Engineer: The target is a DUF6265 domain-containing protein from Pseudomonadota, and the binder is a 76-residue miniprotein.
Target sequence: MRSLLFLLALLSAPCAAAQDISDLRWLSGCWRTEAPSDPESGATYTEVWIAPPAPMLLGFGFTVGEGEVQGWEQTRIEVNGRLEFVAMPLGGFPVRFQIVEAAERPENARHADNYVVFENPAHDFPQRISYMRDGNRLTAEISSIDRSDAYTFEYRRIRCPANLRP
Starting binder: MKKIFFFFFFFSIFFIMFFYSIKNNLDEREERFKYLPPEEREELERLLAKPKLTPSQMRRLFKLLRKMQRLYLENQ

Modelled complex:
Amino acid sequence: MRSLLFLLALLSAPCAAAQDISDLRWLSGCWRTEAPSDPESGATYTEVWIAPPAPMLLGFGFTVGEGEVQGWEQTRIEVNGRLEFVAMPLGGFPVRFQIVEAAERPENARHADNYVVFENPAHDFPQRISYMRDGNRLTAEISSIDRSDAYTFEYRRIRCPANLRP
Amino acid sequence: MKKIFFFFFFFSIFFIMFFYSIKNNLDEREERFKYLPPEEREELERLLAKPKLTPSQMRRLFKLLRKMQRLYLENQ
Repeated sequence: MRSLLFLLALLSAPCAAAQDISDLRWLSGCWRTEAPSDPESGATYTEVWIAPPAPMLLGFGFTVGEGEVQGWEQTRIEVNGRLEFVAMPLGGFPVRFQIVEAAERPENARHADNYVVFENPAHDFPQRISYMRDGNRLTAEISSIDRSDAYTFEYRRIRCPANLRP
Repeated sequence: MKKIFFFFFFFSIFFIMFFYSIKNNLDEREERFKYLPPEEREELERLLAKPKLTPSQMRRLFKLLRKMQRLYLENQ
């Protein structure tokens, strides 16, 4: 009688294999950069994602420092054939990035709860956006297509402002 | 550690996207910069031409870019 040895392969099920917006609901919440990295301005960035019961995520972000809104953006994730990330920084023209299906996780996302990648190879910079969630931490990375020239932003989940709570 | 990475820590990734959409696009610069006062436009152009910026120069650059974008949108 031959024993079958089952090799337990570490299955990294990529979040980006999903064609359904519901697989990205983990982005929802209010996210804020930790204590200001620039003590002169005291500026903080807040990013909000709302997941309505519809095939879309709606987002916005804003930077506040010295009692002023220093910058803001509008975002969304929608279906346009495939899932697309759409950014309108400072109300500018939309920049679109298509989801990468079955994205391989880099070493820094190996054990993250959730991971997603969007790309636009025709854009000058960035060409790649990723989000990684691990519990109450969210990490955004922008880069060239090969992850060179990367900029990484770390956020913690916060309680949303009272006017956004039911 | 990249110098730009350090100074973008208090700005959003989307502001970095906006910066690069302007930096390397001369047609976009001509269209968007025309509403800045001439002295501020000259300063913005000088900062964009520098290969490296100090932290204070970077903060000044982004202040000018925010003003430029606000004025551009107000005139659409």
How does the starting design sit on the target?

Analyst: It has no confidently predicted position, so there are no trustworthy contacts to read. Its front end is a loop crowded with phenylalanines, which runs into helix 1. Structures and binding changes alike come from a structure prediction model's view of the interface, not from the lab.

Engineer: The first mutant has two changes: Ile4 to Lys in the front loop and Phe14 to Met in helix 1. How does it compare with the start?

Analyst: It ranks higher and becomes the baseline. A confident pose now appears, with Met14 against the target's Glu73, Thr75, Phe85, Ala87 and Pro89, while Lys4 only grazes the target's Tyr151. Methionine's flexible, greasy side chain probably suits that mostly nonpolar patch. With no starting pose to compare, the two changes can't be separated.

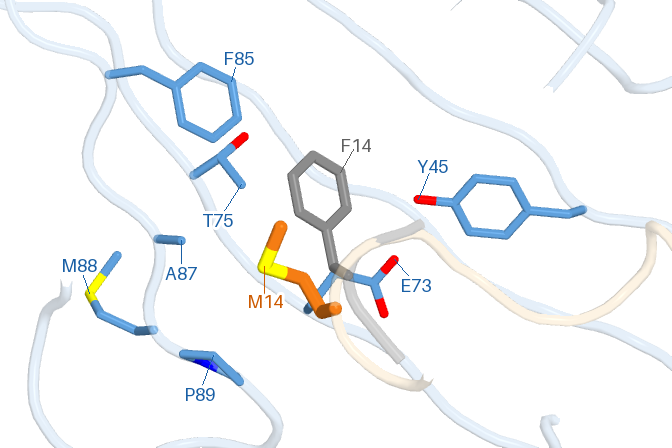
Phe14 to Met, with the old side chain in gray, the new one in orange and target residues including Glu73, Phe85 and Ala87 in blue. Throughout, dashed lines are the polar contacts of just the one model drawn; only those that persist from model to model count as bonds in the text.

Engineer: Next, Tyr20 to Glu in helix 1, together with Arg66 to Ala in helix 4. What happens?

Analyst: The calculation strongly disfavors this pair, so the baseline stays. Before the changes, Tyr20 packs on the target's Phe125 and Tyr151 and hydrogen-bonds to Tyr151, while Arg66 packs on Gln70 and Gly71 and hydrogen-bonds to the backbone of Gln70. Afterwards there is no confident pose. Glutamate lacks an aromatic ring and alanine is too short to replace arginine's reach, so either change could contribute.

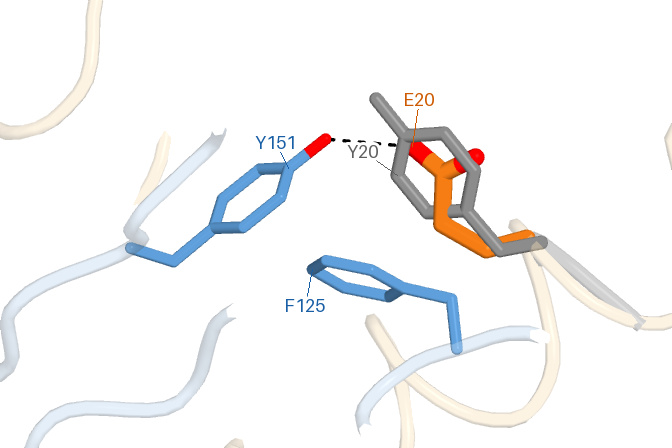
Tyr20 to Glu, shown with target residues Phe125 and Tyr151.

Engineer: What about a mutant with Phe9 to Pro in the front loop, Met17 to Leu in helix 1 and Phe62 to Lys in helix 4?

Analyst: Predicted binding is weaker, and the baseline is kept. Phe9 loses its packing on the target's Thr33 and Ser37, and Lys62 has only slight contact with Thr63 and Gln70, where Phe62 packs on Gln70. Leu17 keeps Phe97 and Pro126 and gains Ile142, but gives up Ala87, Pro89 and His123. The whole pose shifts, so the loss can't be assigned to one position.

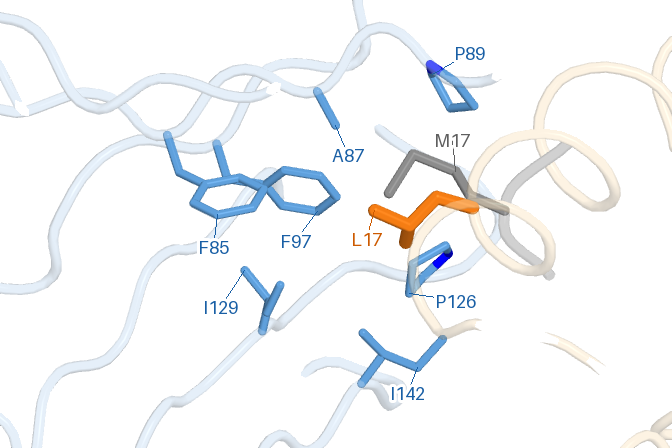
Met17 to Leu, shown with target residues including Ala87, Phe97, Pro126 and Ile142.

Engineer: Now two changes in helix 1: Ile13 to Pro at its start, and Phe15 to Tyr. Where does this mutant land?

Analyst: It is predicted to bind better than the baseline, and both changes carry forward. Pro13 keeps the packing on the target's Ile142 and Phe153 and adds Tyr45. Tyr15 settles on Gly71 and Leu90, where Phe15 has only a light touch on Leu90. The added contact may explain the gain, though Phe62 and Arg66 each lose some packing.

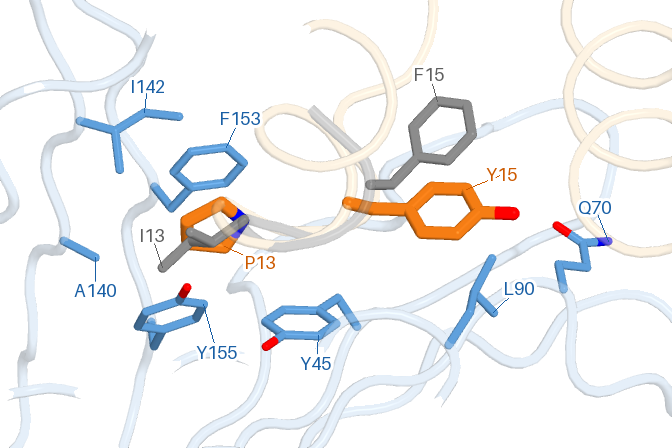
Ile13 to Pro and Phe15 to Tyr, shown with target residues including Tyr45, Leu90, Ile142 and Phe153.

Engineer: The next mutant has Phe18 to His in helix 1 and Gln69 to Arg in helix 4. Does it hold up?

Analyst: It ranks far lower, so the baseline doesn't move. In the baseline, Phe18 packs on the target's Pro89 and Leu90, and Gln69 also packs on Leu90. With both replaced, no confident pose remains. Histidine is smaller and more polar than phenylalanine, a likely poor match for a greasy spot, but the arginine arrives at the same time and may share the blame.

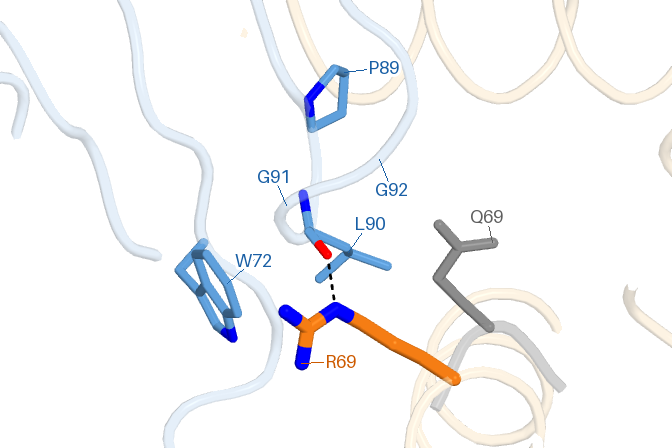
Gln69 to Arg, shown with target residues including Pro89, Leu90 and Gly91.

Engineer: Then three changes: Phe7 to Gln in the front loop, with Arg66 to Val and Arg70 to Lys in helix 4. What is the result?

Analyst: The calculation favors this mutant, and it is the new baseline. Gln7 gives up Phe7's packing on the target's Tyr151, but neighbouring Phe6 now packs there, and its backbone hydrogen-bonds to Tyr151. Val66 drops arginine's contacts with Gln70 and keeps only Leu90, while Lys70 gains packing on Trp72. A small nonpolar valine plausibly suits Leu90, but the three changes aren't tested apart.

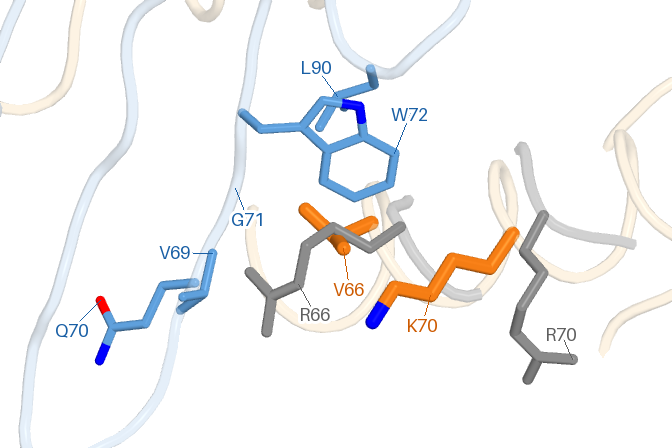
Arg66 to Val and Arg70 to Lys, shown with target residues including Gln70, Trp72 and Leu90.

Engineer: What if Gln7 goes to Leu and Phe18 to Tyr?

Analyst: This is expected to be a much weaker binder, and it is set aside. Leu7 makes only faint contact with the target's Thr152 and Phe153. Tyr18 packs on the same Pro89 and Leu90 as Phe18 does. Away from both changes, Lys4 loses Asp149, Ala150 and Tyr151. Tyrosine's added hydroxyl may be unwelcome beside nonpolar residues, but the contacts don't account for so large a drop.

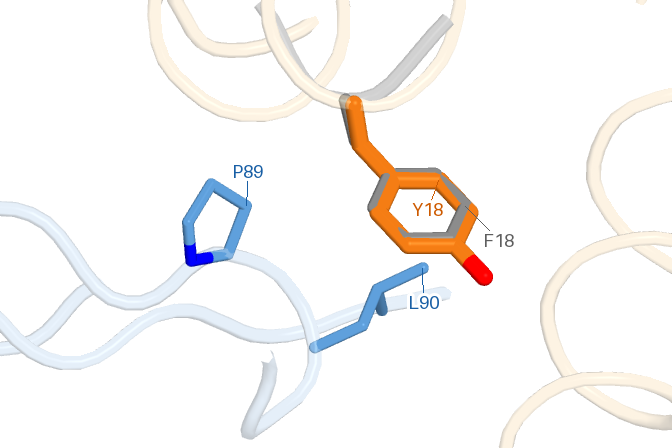
Phe18 to Tyr, shown with target residues Pro89 and Leu90.

Engineer: Back in helix 1, Tyr15 to Met is paired with Met17 to Leu. How does that do?

Analyst: It ranks higher than the baseline and replaces it. Tyr15 packs on the target's Thr63, Gly71 and Trp72 and hydrogen-bonds to the backbone of Gly71 and Trp72. Met15 gives that up, keeping Gly71 and taking Leu90. Leu17 retains Phe97 and Pro126 but loses Ala87 and Val95. On contacts alone this looks like a loss, so they don't explain the gain.

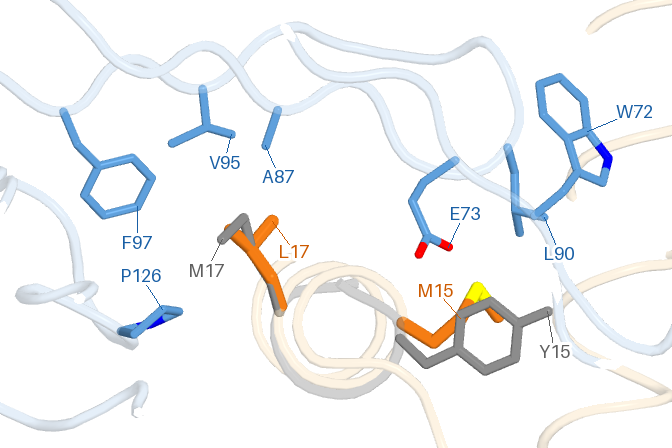
Tyr15 to Met and Met17 to Leu, shown with target residues including Trp72, Leu90, Phe97 and Pro126.

Engineer: Next, Tyr20 to Asn in helix 1 with Phe62 to Lys in helix 4. Better or worse?

Analyst: Worse: the calculation disfavors it, and the baseline remains. Asn20 still packs on the target's Phe125 but loses Tyr151, both the packing and the hydrogen bond. Lys62 does gain packing and a hydrogen bond to Gln70, where Phe62 has no steady contact. Phe6 and Phe9 also come away from Tyr151. Asparagine is small and has no ring, which may be why that side loosens.

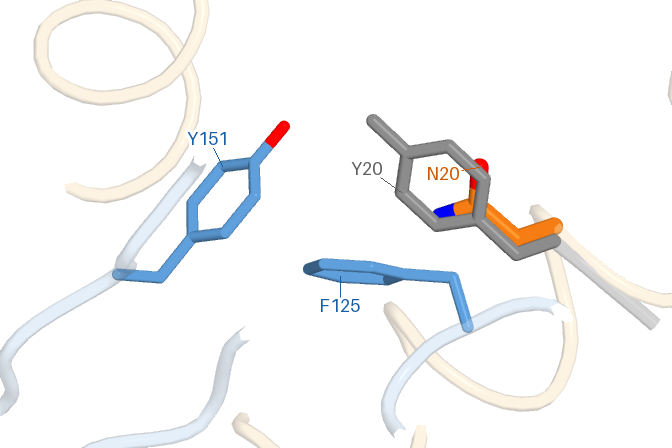
Tyr20 to Asn, shown with target residues Phe125 and Tyr151.

Engineer: Two changes in the front loop now: Gln7 to Leu and Phe9 to Lys. What do the predictions say?

Analyst: Predicted binding is weaker, and neither change is kept. Phe9 packs on the target's Tyr151 and Phe153, with its backbone hydrogen-bonded to Ser37. Lys9 has only glancing contact with Ser37, Tyr151 and Thr152, and Leu7 adds just a touch on Tyr151. Phe6 loses Tyr151 as well. Swapping a ring for a charged chain probably costs packing against those aromatic residues.

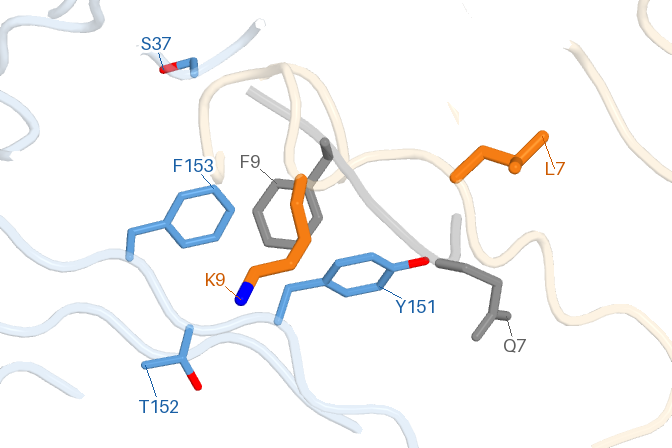
Phe9 to Lys and Gln7 to Leu, shown with target residues Ser37, Tyr151, Thr152 and Phe153.

Engineer: Consider Tyr20 to Arg in helix 1 and Arg59 to Glu in helix 4. Where does this mutant rank?

Analyst: Far lower than the baseline, which stays in place. Arg20 keeps the target's Phe125 and forms a salt bridge with Asp149, but loses Tyr151. Arg59 has a salt bridge with Asp38, and Glu59 can't replace it, since two negative charges repel; it only brushes Ser41. The pose shifts too, so the shares of the two changes stay unknown.

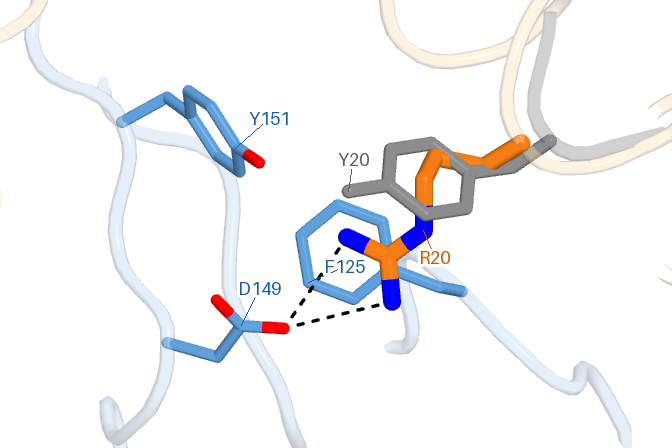
Tyr20 to Arg, shown with target residues Phe125, Asp149 and Tyr151.

Engineer: What about Phe6 to Lys in the front loop plus Met14 to Phe in helix 1?

Analyst: This one is predicted to bind worse, so it isn't carried forward. Phe14 packs on the same target residues as Met14: Glu73, Thr75, Phe85 and Ala87. Phe6, however, packs on Tyr151 and hydrogen-bonds to it through its backbone, and Lys6 has no steady contact. Losing that aromatic packing is a reasonable suspect, though the pair is never split.

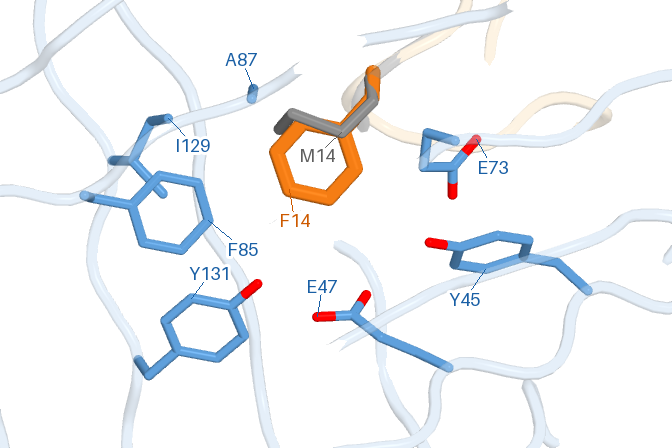
Met14 to Phe, shown with target residues including Glu73, Phe85 and Ala87.

Engineer: Another helix 1 pair: Met14 to Asn and Phe18 to Gln. How does it fare?

Analyst: It is strongly disfavored by the calculation, and the baseline is unchanged. Met14 sits on the target's Glu73, Thr75, Phe85 and Ala87, and Phe18 on Pro89 and Leu90. With two polar side chains in their place, the confident pose disappears. Both swaps remove nonpolar bulk from largely nonpolar surroundings, which probably matters, but the mutant can't say which one matters more.

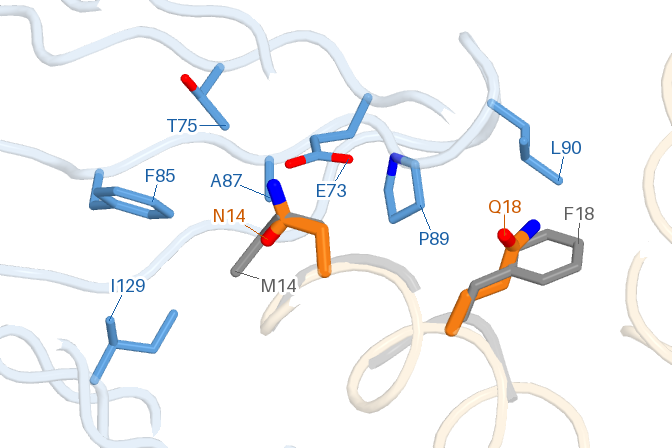
Met14 to Asn and Phe18 to Gln, shown with target residues including Phe85, Ala87, Pro89 and Leu90.

Engineer: Then Met14 to Trp in helix 1 and Asn24 to Arg in the loop that follows. Any movement?

Analyst: Essentially none: predicted binding is about level, so the baseline is retained. Trp14 keeps the target's Glu73, Thr75 and Phe85, swaps Ala87 for Ile129 and Ile142, and hydrogen-bonds to Tyr45 and Glu47. Arg24 forms a salt bridge with Asp124, which Asn24 only grazes. Phe9 loses Tyr151. The contacts don't show why such additions bring no gain.

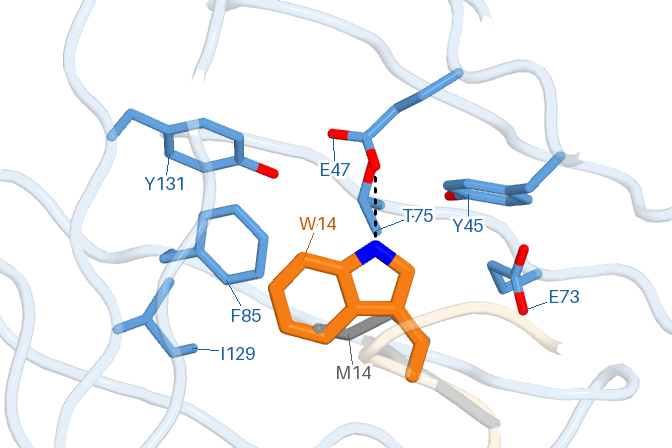
Met14 to Trp, shown with target residues including Tyr45, Glu47, Glu73 and Phe85.

Engineer: Next, methionine at two positions: Phe6 to Met in the front loop and Phe18 to Met in helix 1. Does it help?

Analyst: No, it is expected to be a far weaker binder, and the baseline holds. Met6 has no steady contact, so Phe6's packing and backbone hydrogen bond to the target's Tyr151 are gone. Met18 still packs on Pro89 and Leu90, and adds Phe93. Methionine is nonpolar but has no ring, so aromaticity may count at one or both positions.

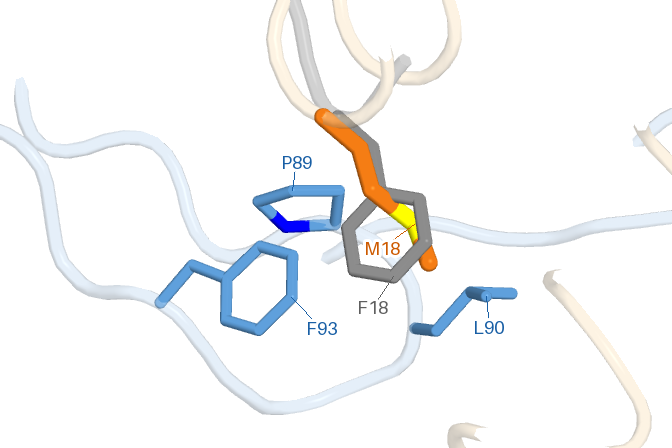
Phe18 to Met, shown with target residues Pro89, Leu90 and Phe93.

Engineer: And Phe6 to Lys combined with Tyr20 to Asn?

Analyst: The mutant ranks far lower, and the baseline stands. Lys6 makes only a light touch on the target's Thr152, and Asn20 keeps Phe125 but not Tyr151. Phe6 and Tyr20 both pack on Tyr151 in the baseline, so two aromatic partners of one residue go at once. That shared loss probably weakens the interface.

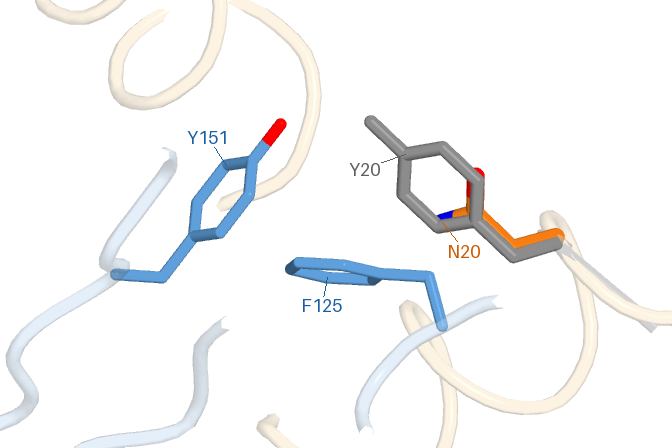
Tyr20 to Asn, shown with target residues Phe125 and Tyr151.

Engineer: Which design finishes as the best?

Analyst: The mutant with Tyr15 to Met and Met17 to Leu, which also carries Lys4, Gln7, Pro13, Met14, Val66 and Lys70 from earlier rounds. It ranks far higher than the start, and its predicted interface is confident.
Final binder: MKKKFFQFFFFSPMMILFFYSIKNNLDEREERFKYLPPEEREELERLLAKPKLTPSQMRRLFKLLVKMQKLYLENQ

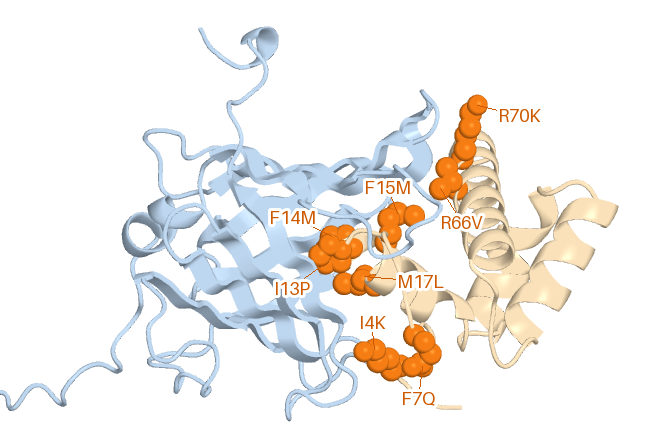
The whole final complex, with the target in pale blue, the binder in pale orange and the side chains that differ from the start as orange spheres.

Engineer: So what does this target want from a binder?

Analyst: The predictions favor an aromatic and nonpolar face, with charge at the edges. Phe6, Phe9 and Tyr20 gather around the target's Tyr151, and every replacement tried at these positions comes in a mutant that ranks lower. Keep rings there, and avoid lysine at 6 or 9 and glutamate, asparagine or arginine at 20.

Phe18, on Pro89 and Leu90, looks equally demanding. Histidine, tyrosine, glutamine and methionine all appear in mutants that rank far lower, though always beside another change. Position 14 wants nonpolar bulk against Thr75 and Phe85: methionine serves well, tryptophan comes out level in its pair, and asparagine belongs to a pair that loses the pose.

Nonpolar side chains also suit position 15, beside Gly71 and Leu90, position 17, against Phe97 and Pro126, and position 66, on Leu90. Leucine at 17 appears in both a weaker and a stronger mutant, so its own effect is uncertain. At the edges, Lys4 sits by Asp149 and Arg59 pairs with Asp38, so positive charge fits and a negative one at 59 is best avoided. Since nearly all these changes are tested in combination, the lessons are leads to test one at a time, and real binding remains unknown.